Q: The target is anthranilate synthase component II (glutamine amido-transferase) from a Vulcanimicrobiota bacterium.

Target sequence: MMVLFVDNYDSFSYNVVHLLASQGASVRFMHADDPALGIETLAEVDAMTIGPGPGEPRDTPMLGRLIAAAIERDLPTLGVCLGQQAIGERLGARVVHAPRPMHGKTDAIEHLGRGLFAGLPNPFRATRYHSLALEPASLPTGIEVHAHSSDGVVQAIAVTGKRCFGVQFHPESVLSECGEALVANFLALASR

Starting binder sequence: RELKPWTARQYEKIIELQEEGLKEFYREVKENGLTSYDEIDKAFIKMNRKALKKVERVVFEDNQ

A model of the two together, with the target as the first chain:
Amino acid sequence: MMVLFVDNYDSFSYNVVHLLASQGASVRFMHADDPALGIETLAEVDAMTIGPGPGEPRDTPMLGRLIAAAIERDLPTLGVCLGQQAIGERLGARVVHAPRPMHGKTDAIEHLGRGLFAGLPNPFRATRYHSLALEPASLPTGIEVHAHSSDGVVQAIAVTGKRCFGVQFHPESVLSECGEALVANFLALASR
Amino acid sequence: RELKPWTARQYEKIIELQEEGLKEFYREVKENGLTSYDEIDKAFIKMNRKALKKVERVVFEDNQ
Repeated sequence: MMVLFVDNYDSFSYNVVHLLASQGASVRFMHADDPALGIETLAEVDAMTIGPGPGEPRDTPMLGRLIAAAIERDLPTLGVCLGQQAIGERLGARVVHAPRPMHGKTDAIEHLGRGLFAGLPNPFRATRYHSLALEPASLPTGIEVHAHSSDGVVQAIAVTGKRCFGVQFHPESVLSECGEALVANFLALASR
Repeated sequence: RELKPWTARQYEKIIELQEEGLKEFYREVKENGLTSYDEIDKAFIKMNRKALKKVERVVFEDNQ
């Protein structure tokens, strides 16, 4: 399975790539601002992952275009950190400051046991590296919340009727539990 | 370009680099008394840029 990894210049991007590859994916790595990256690139791959990064999703206009096209085509998509924020923002949610900045601290992730979280312990601990998050009140009806952290922050989403998922926490962190199983679930869902 | 899973050596090196970067970040936050989102985010972005260069050297130089 070929996964396009859309890179947003983050020091943990390659940890996500490693996690995907360790679970059996072939990973095509492209910077989000690569002039060769376009909607047509999606026809060449079986799934997409949008990586973490500094800043806000709107700093990279190509993300929104790729997300819209992937959702329309039901191209399996996983957004990590900035990637979740980009998915939510493209569908009309707002990105706001989280209640406090988190930079490398673990937290309990409570989830619904569905989609990416099928068969995973509940709760499990995962690393958070973010000062921004999706505003819960702004989530459109087409976005389901699949996980929260202890402070009520949206830690995972799914787009209704599509294989499009996001997580705010970092499954690729060495301190995160369940990262391999979560990514294996994504790849299984992407495979049908 | 297509990327492969890390070797055990690459994994160890990258984890060490990221741990050192995080320690450096927290030291800067503590020593300079940073408390606002802007101050903390700027310190984290600085650490992220430094760490990224080092990680890429491990990924691309050791992978060849």

A: All structures and effects on binding here are computed estimates, untested by experiment.

Q: The first variant changes the binder's leucine 22 to tyrosine, tyrosine 37 to asparagine, isoleucine 40 to histidine and asparagine 48 to arginine. Is it expected to keep, gain or lose binding?

A: It is likely to lose a great deal, so the starting design remains the parent. In the binder's second helix, Tyr37 lies against the target's His97, Arg100, Pro101 and Ser131 and hydrogen-bonds to the backbone from Ala98 to Arg100. The shorter Asn37 reaches only Pro101. Arg48 trades hydrogen bonds with the target's Tyr9 and Ser11 for a salt bridge to Asp10. His40 still meets the target's His103, and Tyr22 adds contacts with its Phe12 and Tyr129. Losing Tyr37 is a plausible cause, but no substitution is isolated.

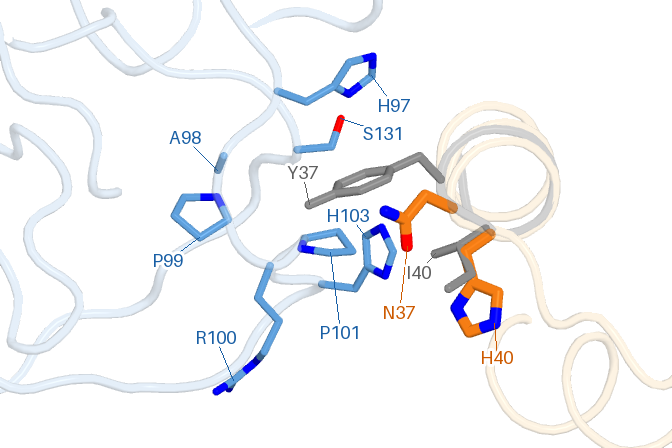
Tyrosine 37 to asparagine and isoleucine 40 to histidine near the target's His97 to Pro101, His103 and Ser131, with old side chains gray, new ones orange and target residues blue. Each close-up shows one of several predicted models, with close polar atoms joined by dashes; only those that persist from model to model count as bonds in the text.

Q: Would the aspartate 41 to serine variant, in the second helix, outcompete the parent?

A: No, it is predicted to lose by a wide margin. Asp41 hydrogen-bonds to the target's His103 and Ser131, whereas serine only grazes Ser131. The binder's Tyr37 also loses its bonds to the Ala98 to Arg100 backbone, suggesting that the longer carboxylate helps hold this region in place.

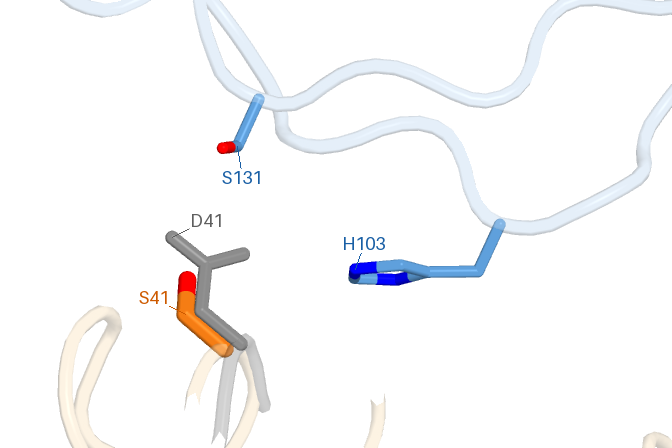
Aspartate 41 to serine beside the target's His103 and Ser131.

Q: Is the leucine 3 to threonine variant, in the N-terminal loop, a stronger binder?

A: No, it is predicted to be weaker. Leu3 rests on a hydrophobic patch formed by the target's Tyr14, Val17 and Phe29. Threonine keeps the backbone hydrogen bond to the target's Val27 but covers only Val17, probably because it is too small and polar for the patch.

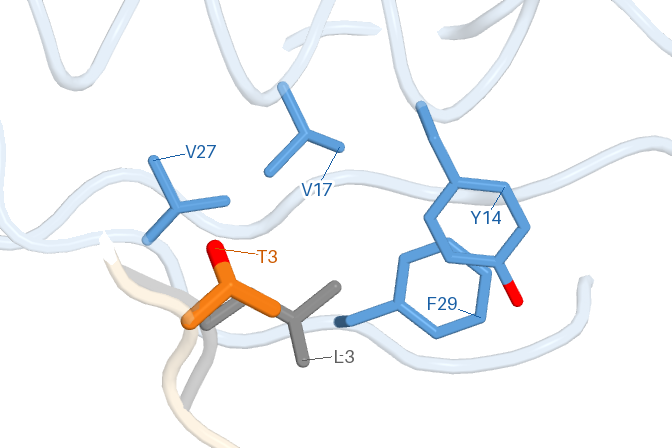
Leucine 3 to threonine with the target's Tyr14, Val17, Val27 and Phe29.

Q: Does tyrosine 11 to glutamate, in the first helix, give a stronger binder than the parent?

A: No, the two are predicted to be equivalent, and the parent stays. Tyr11 leans on the target's His18, while glutamate makes no lasting contact. The binder's Trp6 gains a hydrogen bond to His18, so the tyrosine's contact appears dispensable or compensated.

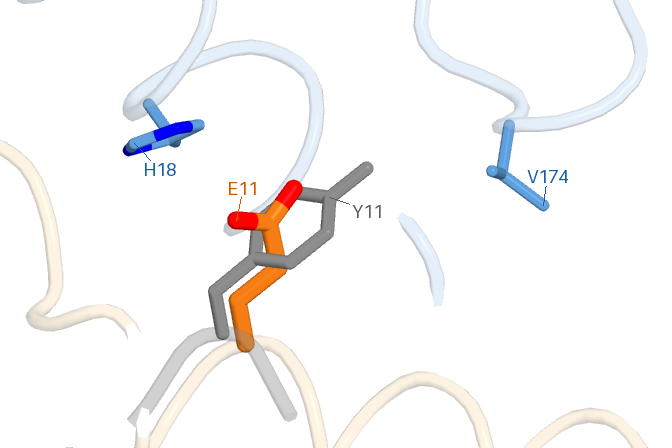
Tyrosine 11 to glutamate near the target's His18 and Val174.

Q: Should proline 5 to alanine, in the N-terminal loop, keep, gain or lose binding?

A: It is likely to gain, and this variant becomes the parent. Both residues touch the target's Ala21, so the local contact does not explain the result. Removing the proline ring may let the loop settle more comfortably. Elsewhere, the binder's Leu22, Tyr26 and Asn48 gain packing against the target's Tyr129, His103 and Asp10, respectively. The binder's Asp41 loses its bond to His103, which therefore seems inessential.

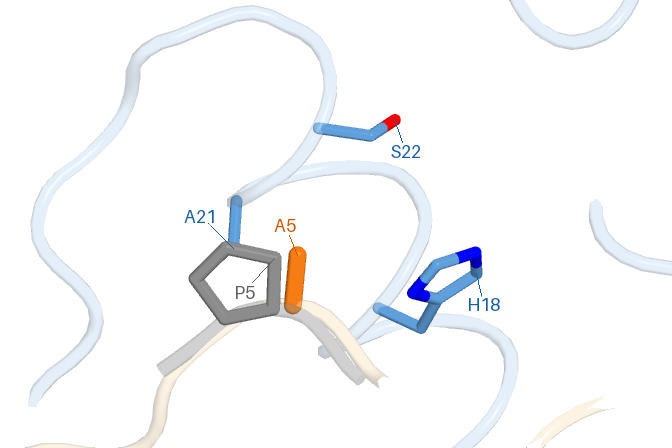
Proline 5 to alanine near the target's His18, Ala21 and Ser22.

Q: Would isoleucine 15 to leucine, in the first helix, outcompete this parent?

A: Plausibly not; they look evenly matched, and Ile15 stays. Either side chain sits against the target's Val174, which seems to accept a medium-sized hydrophobic partner with either branching pattern.

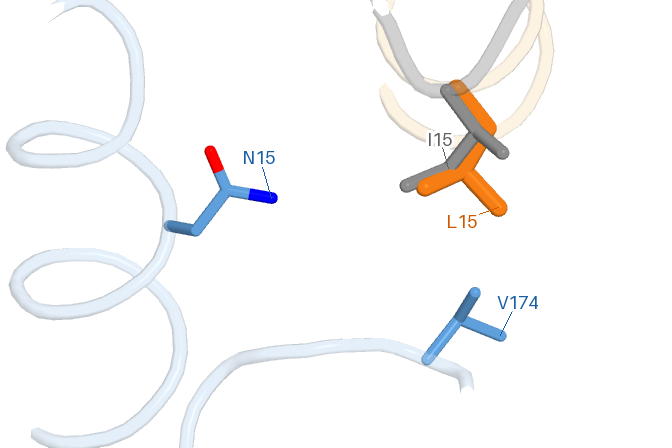
Isoleucine 15 to leucine near the target's Asn15 and Val174.

Q: Is the phenylalanine 44 to leucine variant, in the second helix, a stronger binder?

A: No, it is predicted to bind about as well, and the parent is unchanged. Phe44 touches the target's His103 and Tyr129, while leucine reaches only Tyr129. The binder's Met47 now also meets Tyr129, perhaps making up for the missing ring.

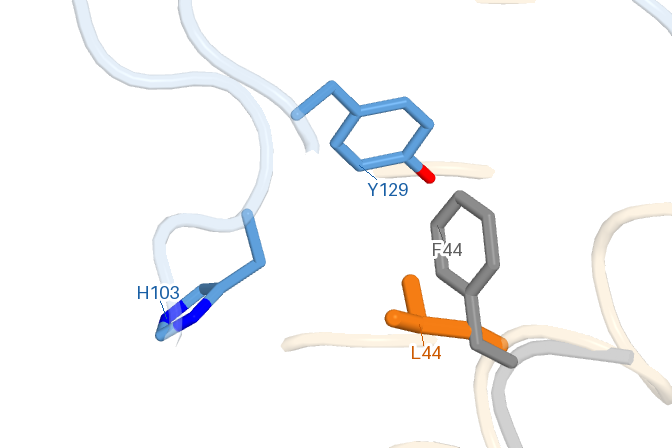
Phenylalanine 44 to leucine beside the target's His103 and Tyr129.

Q: Does leucine 3 to isoleucine bind more strongly than the parent?

A: No, the prediction is about equal, so Leu3 stays. Isoleucine preserves the contacts with the target's Tyr14, Val17 and Phe29 and the backbone bond to Val27. It branches at the same carbon as threonine, so threonine's deficit probably reflects size and polarity more than branching.

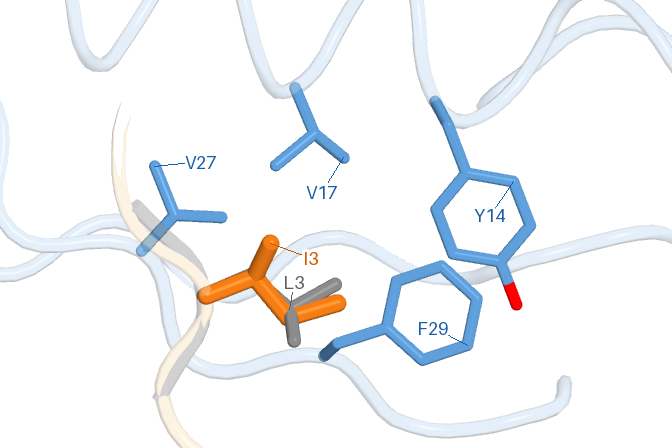
Leucine 3 to isoleucine with the target's Tyr14, Val17, Val27 and Phe29.

Q: Is alanine 5 to tryptophan expected to keep, gain or lose binding?

A: It is likely to lose heavily, and Ala5 is retained. Tryptophan still touches the target's Ala21, but the neighboring binder residue Trp6 gives up its backbone bond to the target's His18 and its contact with Asn15, picking up Val17 instead. The bulky ring seems to displace the loop. Of the residues tried here, the smallest fares best.

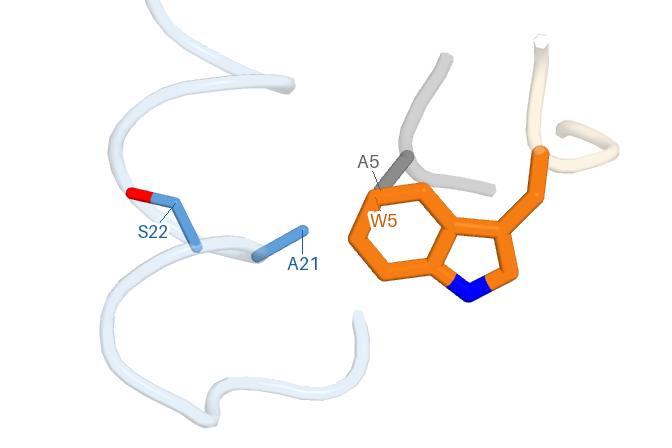
Alanine 5 to tryptophan near the target's Ala21 and Ser22, with the old binder laid onto the new pose.

Q: Would arginine 1 to methionine, at the tip of the loop, outcompete the parent?

A: Yes, plausibly it would, and it becomes the new parent. Both residues form a backbone hydrogen bond with the target's strand residue Phe29, so that contact offers no explanation. A flexible, uncharged side chain may simply be easier to accommodate there.

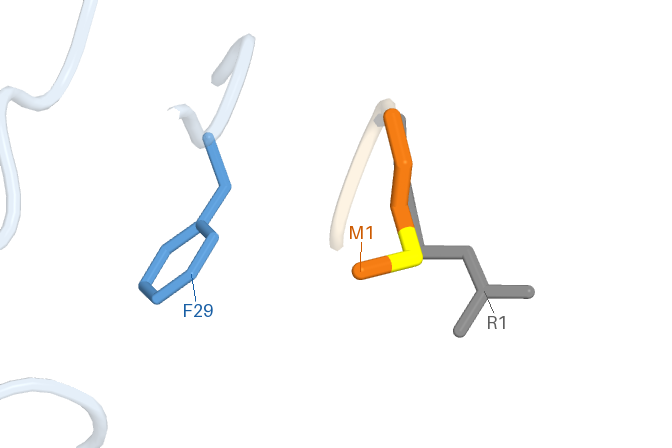
Arginine 1 to methionine beside the target's Phe29.

Q: Is the methionine 1 to phenylalanine variant a stronger binder?

A: No, it is modeled as weaker, so Met1 stays. Phenylalanine keeps the backbone bond and adds packing against the target's Phe29. The contacts leave the loss unexplained, but they show that an added contact need not improve a design.

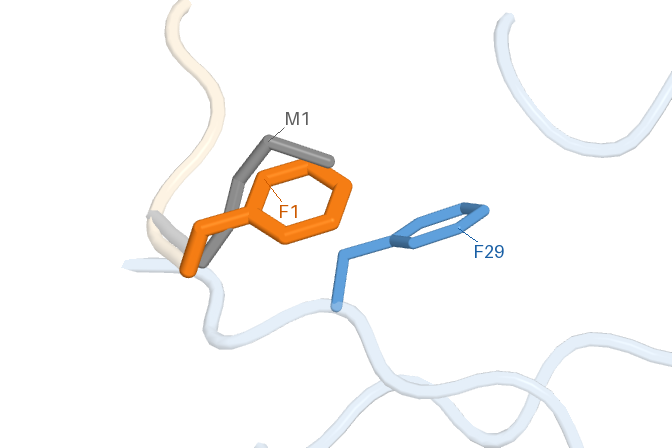
Methionine 1 to phenylalanine beside the target's Phe29.

Q: Take glutamate 2 to phenylalanine, tryptophan 6 to histidine, phenylalanine 25 to tyrosine and leucine 52 to alanine together. Is that variant a stronger binder than the parent?

A: No, it is predicted to be far weaker, and none is carried forward. In the loop, Phe2 settles against the target's Met2 and Arg28, which glutamate only brushes. His6 retains the target's Tyr14 and His18 but loses Asn15. In the first helix, Tyr25 adds a hydrogen bond to the target's His103. In the second, Ala52 no longer reaches the target's Tyr9 and Tyr14. That lost hydrophobic cover may matter, though the substitutions cannot be separated.

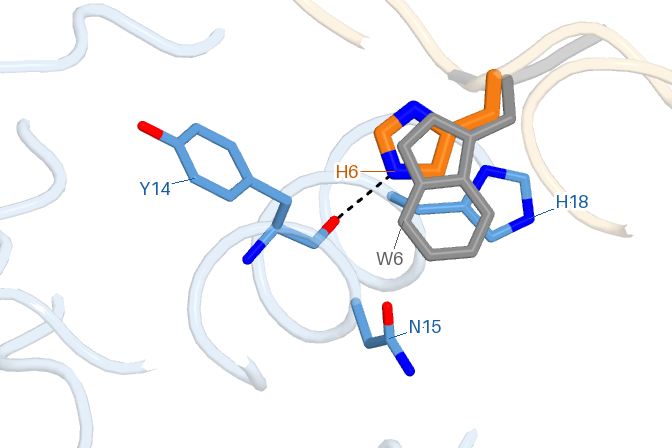
Tryptophan 6 to histidine near the target's Tyr14, Asn15 and His18.

Q: What about tryptophan 6 to leucine, isoleucine 14 to valine, phenylalanine 44 to tryptophan and arginine 57 to tyrosine together: keep, gain or lose?

A: Likely to gain, and the whole set enters the parent. Leu6 drops the contacts with the target's Tyr14 and Asn15 but keeps its packing and backbone bond with His18. Trp44 presents a larger ring to the same target partners as before, His103 and Tyr129. Val14, like isoleucine, scarcely meets the target's Asn15, and position 57 has no persistent contact either way. The binder's Ile40 and Asn48 newly touch the target's Pro101 and Pro54, respectively. Better filling at position 44 is one possible reason, but no single substitution can take the credit.

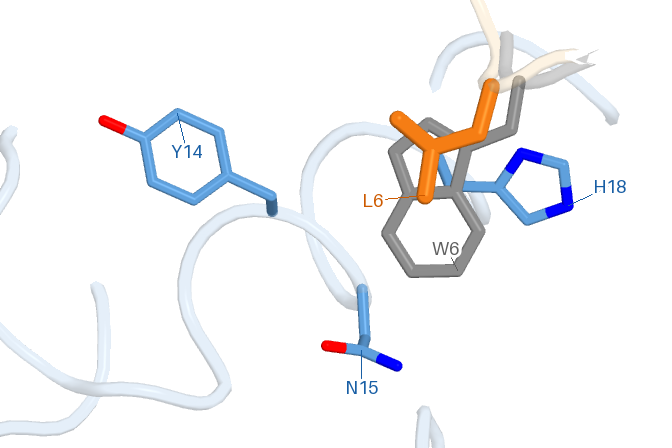
Tryptophan 6 to leucine near the target's Tyr14, Asn15 and His18.

Q: Would valine 55 to aspartate, in the second helix, outcompete the parent?

A: No, plausibly it would lose, so Val55 stays. Valine lies against the ring of the target's Tyr14, while aspartate makes only glancing contact with Tyr14 and Ser11. A charged group that favors water is probably a poor cover for this aromatic surface.

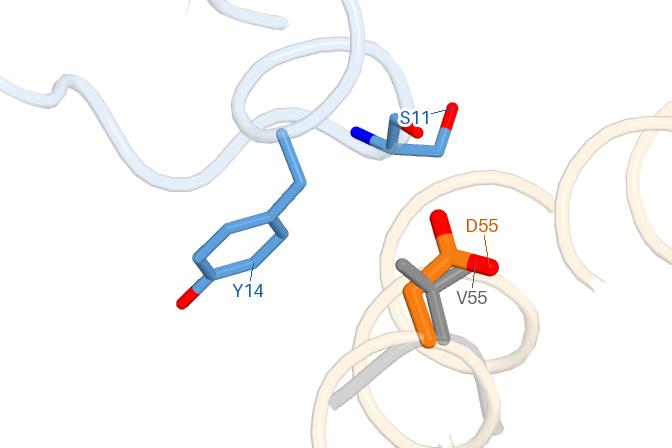
Valine 55 to aspartate near the target's Ser11 and Tyr14.

Q: Is the asparagine 48 to histidine variant, in the same helix, a stronger binder?

A: No, it is expected to be weaker, and the parent stands. Asn48 hydrogen-bonds to the target's Asp10 and Ser11 backbone and touches Pro54. Histidine keeps these and adds contacts with Ser11 and Phe12, but the binder's Ile40 and Leu52 lose touch with the target's Pro101 and Asp10, respectively. The ring may crowd the site and shift the helix. The earlier loss with arginine fits that reading, although other substitutions accompanied it.

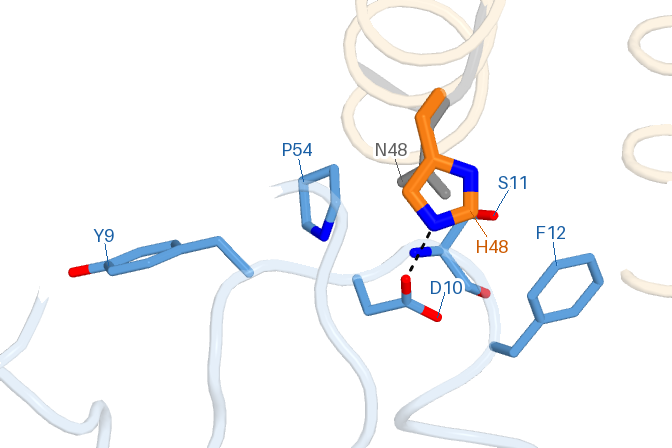
Asparagine 48 to histidine among the target's Tyr9, Asp10, Ser11, Phe12 and Pro54.

Q: Which design is best overall?

A: The current parent, carrying Met1, Ala5, Leu6, Val14, Trp44 and Tyr57. It is predicted to bind far better than the starting design, with a confidently modeled interface.

Final binder sequence: MELKALTARQYEKVIELQEEGLKEFYREVKENGLTSYDEIDKAWIKMNRKALKKVEYVVFEDNQ

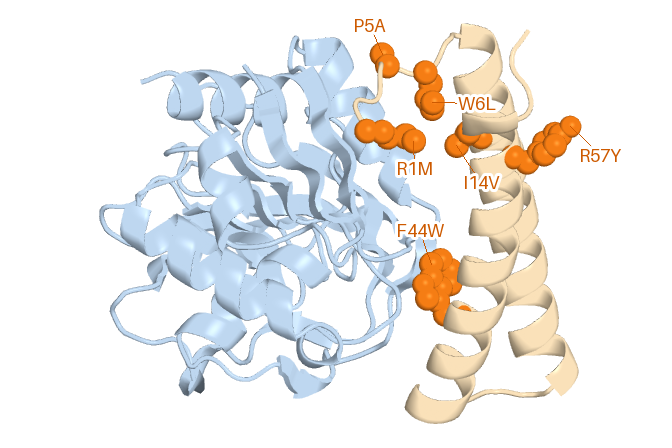
The whole final complex, with the target pale blue, the binder pale orange and side chains that differ from the start as orange spheres.

Q: What does this target want from a binder?

A: The predictions favor an N-terminal loop whose backbone bonds to the target's Phe29, Val27 and His18. That loop does best with methionine at position 1, leucine or isoleucine at 3, and alanine at 5.

In the first helix, position 15 accepts leucine or isoleucine against the target's Val174, and position 11 tolerates glutamate. The binder's Gln18 and Tyr26 supply hydrogen bonds, though neither is varied.

In the second helix, the models favor Asp41 bonding to the target's Ser131, compact polar Asn48 at its Asp10 and Ser11, and hydrophobic Val55 on its Tyr14. Position 44 accepts hydrophobic residues of several sizes beside the target's Tyr129. The binder's Tyr37 and Leu52 look worth keeping, on evidence from combined substitutions only.

The predictions argue against bulk at positions 5 and 48, phenylalanine at 1, serine in place of Asp41, and polar residues at 3 and 55, even when a substitution adds contacts.